Mutations in a minibinder against archaeal pyruvate synthase

This site on an archaeal pyruvate synthase posed a mixed chemical problem: an exposed strand edge with backbone groups to satisfy, flanked by hydrophobic side chains, lysines and a charged loop. The binder was a 66-residue miniprotein. All structures and binding effects described here were computed, and none was measured.

Target sequence: MYKIRIHGRGGQGAKKAAKIIGQAAFDMGKQVQDFALYGAERRGAPVMSFVRIDDNPILERGYIDDPDVVIVLDKALLEIVNVSAGLDENGLLIINSEHEPVLDTPAVVKHIDATTIALEIIGKPIFNTIMLGALAKFTNIISKDALDRAVEEELSKYPDKIIKANKDAVKKCYEVA

Starting binder: MSDEARKDVFFYEVSAANFRGDRAAGIREDREVVERFAREKGMRRYTIDHRFDEEGDLVFEITDYR

Predicted structure:
């Protein structure tokens, strides 16, 4: 079983990111769960979302305390949430940051400035989907092709220009990660 | 429920794919997760309500009346 935890703030699309990961893994023939947990506080409150991926039916439910990968959408969370909780030396943390963060964790830490990519390619700081390019780069859990299709499906209600911009931004993140 | 009591509200959202269209099973199984969350948070007075959103996702609302 592969376990992913995503940390974001309200409005940063952590739930959407989990759904896209789940769709990509499902399209690859995996069994998937995705879910989110958050407080009602709308402005900037911490949000967690989760994805379980397995070849077999997933009987486990609820909160992931022992993730294989953690994705951090906003580096400000480092000041208020122990985002690396439950990661061991085999774990990976991927964070949206222009600089290498200071973290006390045995896990491998990777950073990517997805905010700048979003501003340059999309014109808005919509970086939740972009961060998944780094997930595809650093792990084998989802392929870049499956990710592209999942992004296209999730954004299917938007104009083609918007879908293309998001896919271009994901590709950029994948290349530079 | 005290009118003056401060309350905290949490949401636990489960994608429709997780219960494969079996809404009753989804409510039953994921309510157990929400009950566990409430107990681990030390909630003594709380309510749990559920609904399905426009995409068919199951949404639990947990109100902690402290």
């Amino acid at each position: 079983m592969y376990k992913i935890r995503i940390h974001g703030r309200g409005g940063q699309g952590a739930k959407k990111a989990a759904k896209i990961i789940g769709q990509a893994a499902f399209d690859m023939g995996k069994q998937v769960q995705d879910f989110a947990l958050y407080g009602a506080e709308r402005r900037g409150a911490p949000v967690m979302s989760f994805v379980r991926i397995d070849d077999n039916p997933i009987l486990e439910r609820g909160y992931i305390d022992d993730p294989d990968v953690v994705i951090v959408l906003d580096k400000a969370l480092l000041e208020i949430v122990n985002v690396s909780a439950g990661l061991d030396e085999n774990g990976l943390l991927i964070i949206n940051s222009e600089h290498e963060p200071v973290l006390d964790t045995p896990a491998v830490v990777k950073h990517i400035d997805a905010t700048t990519i979003a501003l340059e390619i999309i014109g808005k700081p919509i970086f939740n989907t972009i961060m998944l390019g780094a997930l595809a780069k650093f792990t084998n859990i989802i392929s870049k092709d499956a990710l592209d299709r999942a992004v296209e499906e999730e954004l299917s209600k938007y104009p083609d220009k918007i879908i293309k911009a998001n896919k271009d931004a994901v590709k950029k993140c994948y290349e530079v990660a | 429920m005290s009118d003056e009591a401060r309350k905290d509200v949490f949401f636990y959202e489960v994608s429709a794919a997780n219960f494969r269209g079996d809404r009753a099973a989804g409510i039953r199984e994921d309510r157990e997760v929400v009950e566990r969350f409430a107990r681990e948070k030390g909630m003594r007075r709380y309510t749990i309500d559920h609904r399905f959103d426009e995409e068919g996702d199951l949404v639990f609302e947990i109100t902690d009346y402290r």

Residues belong to the binder unless marked as the target's. At the start, V9, F11, E13 and S15, in and just beyond the first strand, paired through their backbones with target A40, Y38, A36 and D34. Helix residues E29 and D30 formed salt bridges with target R61, while E55 and D57 engaged the target's K15 and K19 patch. Each mutant was made from, and compared with, the working design, meaning the best so far.

(1) E13P+V14L+D30T greatly reduced predicted binding. No reliable complex was obtained. E13 had formed a salt bridge with target K15 and hydrogen bonds with target Y38 and the A36 backbone. Proline lacks both the charge and the amide hydrogen, so it plausibly disrupted the strand. Its effect could not be separated from changing the marginal V14 or removing the charge that D30 offered target R61.

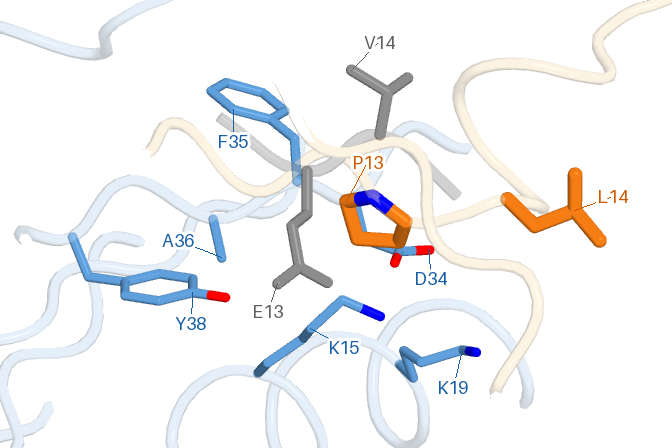
E13P+V14L overlaid on the earlier pose near target K15, A36 and Y38, with old side chains gray, new ones orange and target residues blue. Each close-up shows one of several predicted models, with close polar atoms joined by dashes; the text counts only contacts that most of the models share.

(2) With F11D+Y12F+E55D, the modelled interface deteriorated severely, and the binder could not be placed with confidence. F11 had rested against target Y38 and A40, Y12 against target F35 and L37, and E55 had paired with target K19. Putting a carboxylate on the largely nonpolar surface under F11 seemed the likeliest cause, although that mutation was never tested alone.

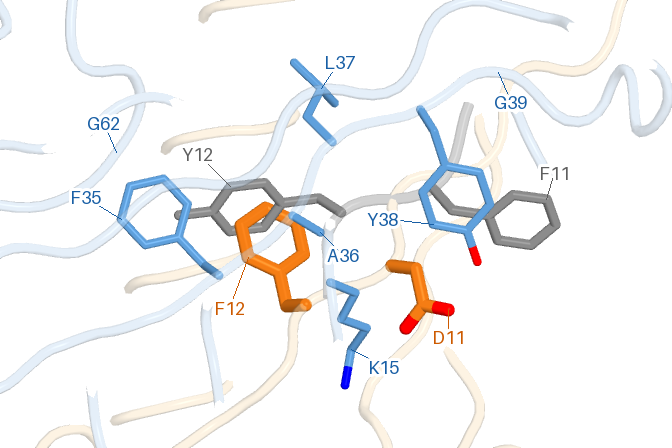
F11D+Y12F overlaid on the earlier pose, beside target F35, L37 and Y38.

(3) K41E left predicted binding essentially unchanged. Neither lysine nor glutamate at this helix position made a lasting contact with the target, which probably explained why reversing the charge mattered so little. The mutation was not kept.

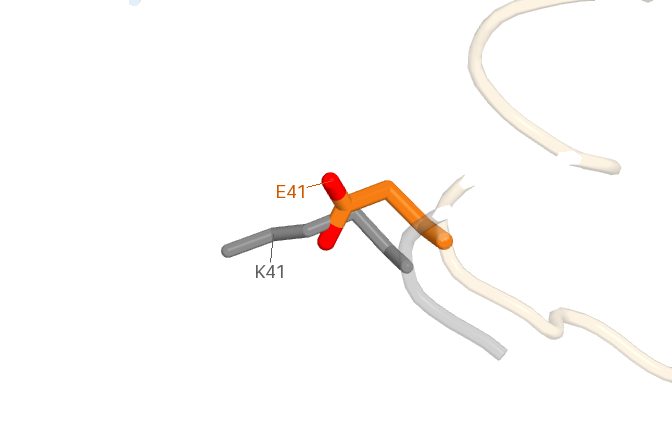
K41E, with no target residue near enough to be drawn.

(4) Y12F alone was expected to have little effect on affinity and was not adopted. Phenylalanine covered target F35 and L37 as tyrosine had, suggesting that the ring did the work in this design. The result also pointed away from Y12F as the main problem in mutant 2.

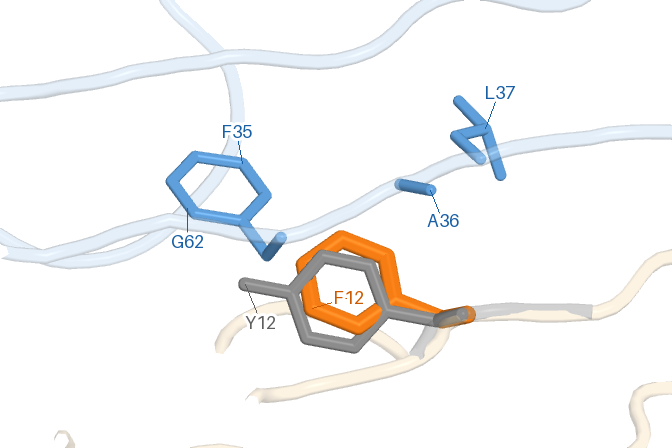
Y12F beside target F35, L37 and G62.

(5) V33Q was predicted to bind about as tightly as the working design. Glutamine lay against target R61 and G62, as valine had, and its extra length and polar amide brought no new interaction from the helix. The starting sequence remained the working design.

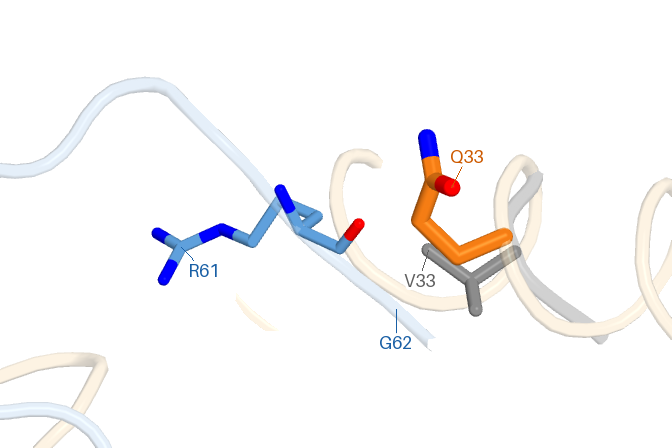
V33Q next to target R61 and G62.

(6) V33A was expected to enhance affinity greatly. Alanine still touched target R61 but no longer target G62. Y12 now lay against that glycine and hydrogen-bonded to its backbone, while R36 gained a hydrogen bond to the backbone of target R61. The smaller side chain apparently let neighbouring residues reach the target loop, as neither valine nor glutamine had. This mutant became the working design.

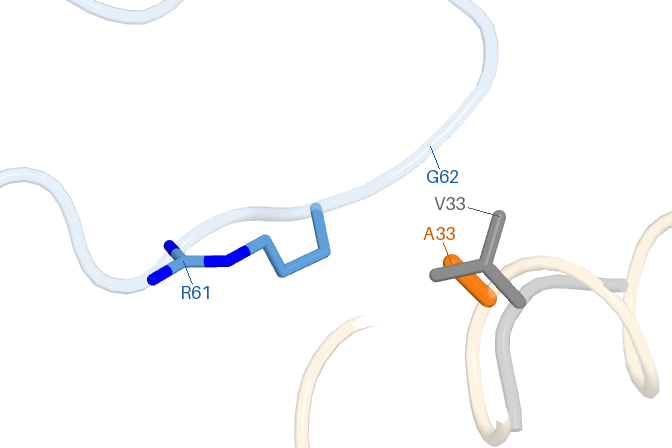
V33A next to target R61 and G62.

(7) After F11Y, the modelled interface was about as good as before. Tyrosine preserved the backbone pairing with target Y38 and the ring contacts with target Y38 and A40. The added hydroxyl found no steady partner, and F11 was retained.

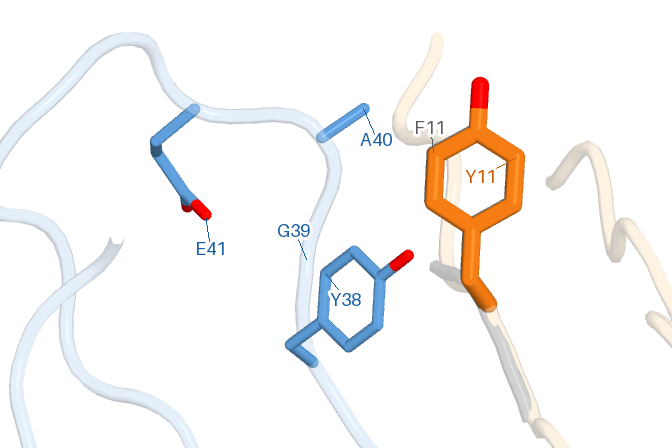
F11Y alongside target Y38, G39, A40 and E41.

(8) A33I+R36I was predicted to bind much more weakly, and no dependable binding mode emerged. Isoleucine put a branched side chain where A33 had fitted against target R61. At position 36 it removed the guanidinium group that could hydrogen-bond to the same target residue's backbone. Crowding, the missing donor, or both could have been responsible.

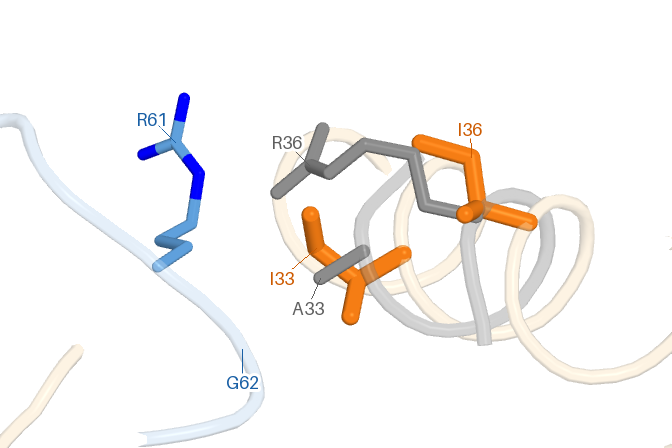
A33I+R36I with target R61 and G62.

(9) Predicted binding improved with N18S+D30N+E40R. E40 had made no persistent contact, whereas R40 lay against target Y63 and formed a salt bridge with target D65. Arginine suits such a pair, offering a flat surface and a positive charge. In the loop, S18 kept asparagine's contacts with target Q33 and the D34 backbone, while N30 gave up the salt bridge to target R61. R40 was the most plausible source of the gain but was not isolated. All three mutations were carried forward.

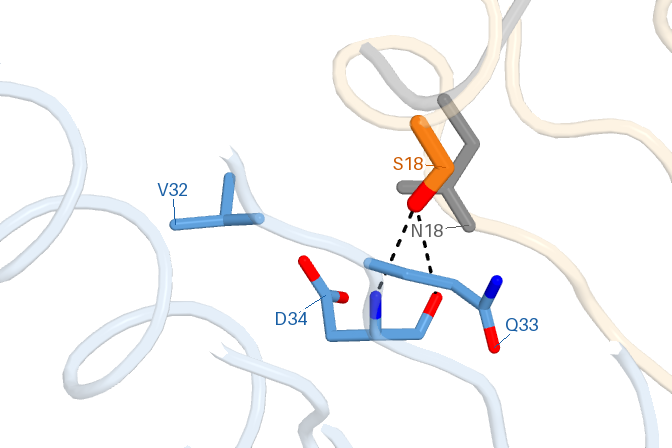
N18S beside target V32, Q33 and D34.

(10) A33I+R36E+E55N was expected to reduce affinity sharply. I33 reached target G62, and Y12 lost its hydrogen bond there, consistent with bulk at position 33 obstructing the tyrosine. E36 no longer held the backbone of target R61. N55 lost the salt bridge to target K19, and the one between D57 and target K15 also disappeared. With losses in separate regions, no single mutation could be blamed.

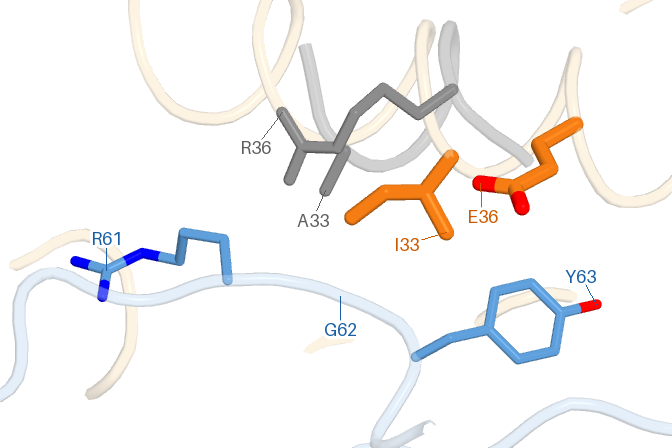
A33I+R36E facing target R61, G62 and Y63.

(11) The modelled interface improved with F10L+F37Y. On the helix, Y37 kept phenylalanine's contact with target L37 and also reached target Y63. On the strand, L10 only grazed target Y38 and G39, where F10 had rested on the glycine. F11 took up contact with target G39 and S15 settled against target D34, although V9 lost its packing against target A40. The gain may have come from the added aromatic contact, the adjusted strand, or both. Both mutations entered the working design.

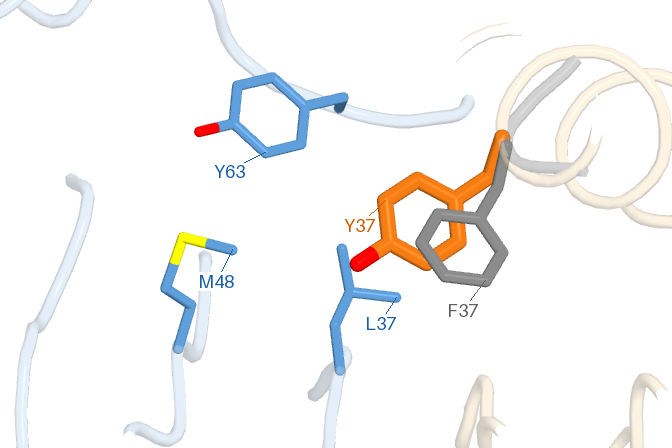
F37Y among target L37, M48 and Y63.

(12) A33V+R40E, which restored two starting residues, strongly reduced predicted binding. Valine again occupied the space at target G62, and Y12 lost its packing and hydrogen bond there. E40 gave up the contacts with target Y63 and D65, whose negative charge would be expected to repel it. F11 also left target G39, while V9 regained its packing on target A40. These changes supported the earlier readings of positions 33 and 40 without separating them.

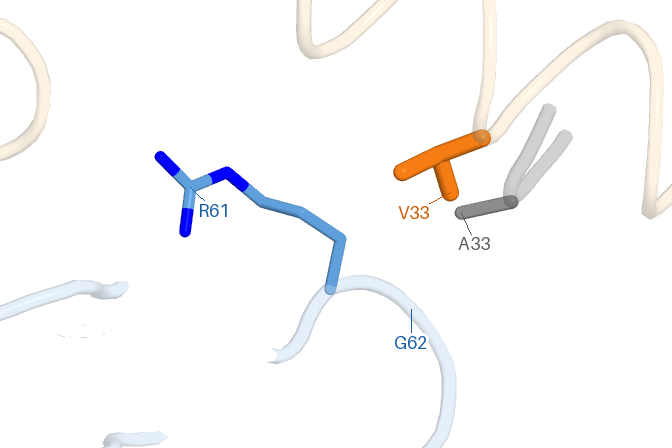
A33V next to target R61 and G62.

(13) The E29P mutant was predicted to bind far more weakly. Proline made only glancing contact with target R61, leaving that arginine without a salt bridge now that position 30 was neutral. Proline may also have distorted the helix. More distant packing, of E13 on target Y38 and S15 on target D34, was lost too, suggesting a wider shift in fit.

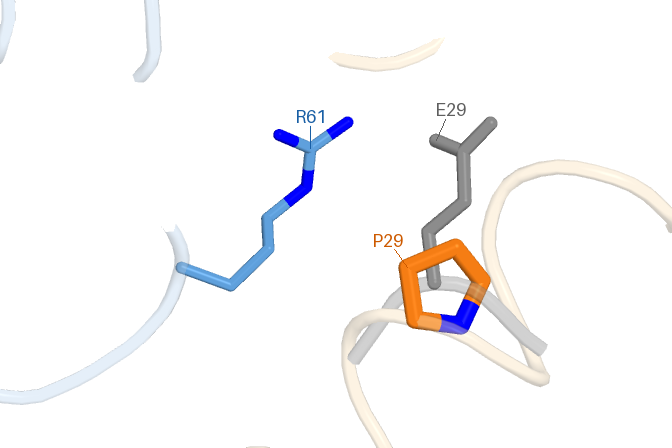
E29P beside target R61.

(14) D57Y made the modelled interface deteriorate markedly. From the third strand, aspartate had formed salt bridges with target K15 and K19, whereas tyrosine merely lay against the former. E55 also lost its salt bridge to target K19, and E13 its packing on target K15. A new hydrogen bond from S15 to the backbone of target D34 did not compensate. The lysines appeared to favor a compact carboxylate over a neutral ring.

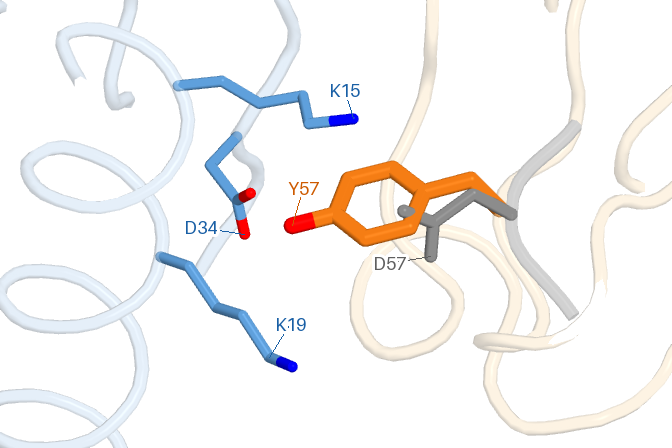
D57Y near target K15, K19 and D34.

(15) Predicted binding was greatly reduced by Y12T. Threonine still touched target F35 but lost the contacts with target L37 and G62, including the hydrogen bond. S15 and S18 made new hydrogen bonds around target Q33 and D34, yet S15 lost its backbone pairing and packing with that aspartate. Threonine generally suits strands, but here it was probably too short to replace an aromatic ring.

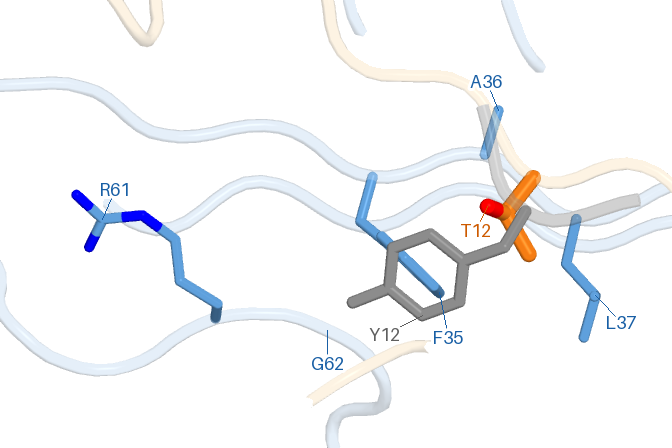
Y12T with target F35, L37, R61 and G62.

(16) V59W was expected to reduce affinity substantially. Valine, on the third strand, had scarcely reached target Y38, and tryptophan made fuller contact with it. However, F11 lost its packing on target G39 and A40, and S15 on target D34. The large indole seemed to gain its contact by unsettling the paired strand.

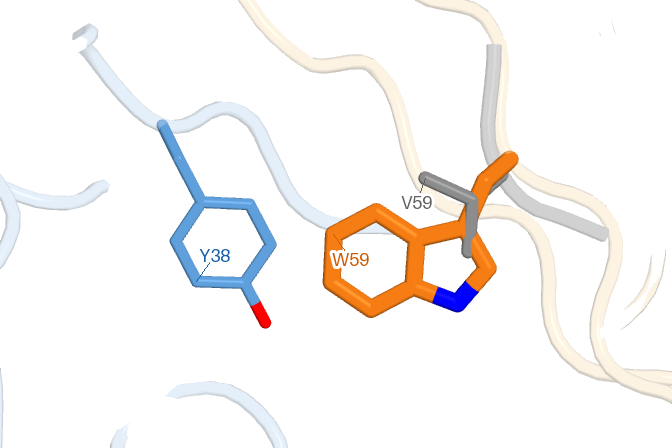
V59W beside target Y38.

The best design overall was mutant 11, which carried F10L+N18S+D30N+V33A+F37Y+E40R. It was predicted to bind much more tightly than the starting binder, and its interface was modelled with confidence.

Final binder: MSDEARKDVLFYEVSAASFRGDRAAGIRENREAVERYARRKGMRRYTIDHRFDEEGDLVFEITDYR

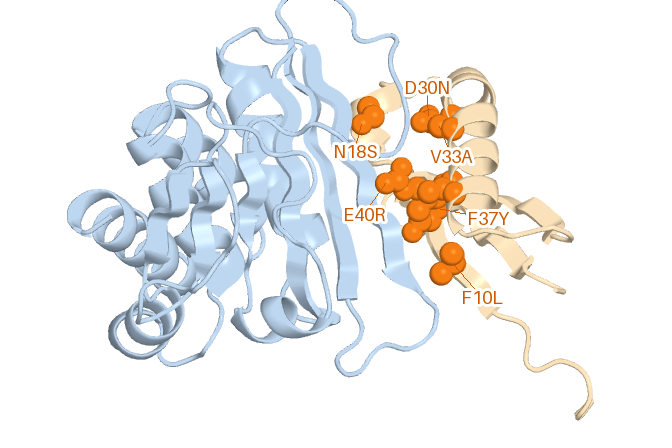
The whole final complex, with the target pale blue, the binder pale orange and side chains that differ from the start as orange spheres.

Overall, the predictions favored a binder that paired with the target's strand edge through the backbones of positions 9, 11, 13 and 15. Along that strand they favored phenylalanine or tyrosine at 11 against target Y38, and a ring at 12 across target F35 and L37, where tyrosine could also hydrogen-bond to target G62. The best models kept carboxylates at 13, 55 and 57 for target K15 and K19, and at 29 for target R61, with the most direct evidence at 29 and 57.

On the helix, the clearest preference was for a small residue, alanine, at 33. Arginine at 36 for the target R61 backbone, tyrosine at 37 for target L37 and Y63, and arginine at 40 for target Y63 and D65 were supported only through combined mutations. The predictions disfavored proline in the contacting strand or helix, loss of the rings at 11 and 12, loss of the charges facing the target lysines, and added bulk at 33 or 59, where a new contact came at the expense of existing ones.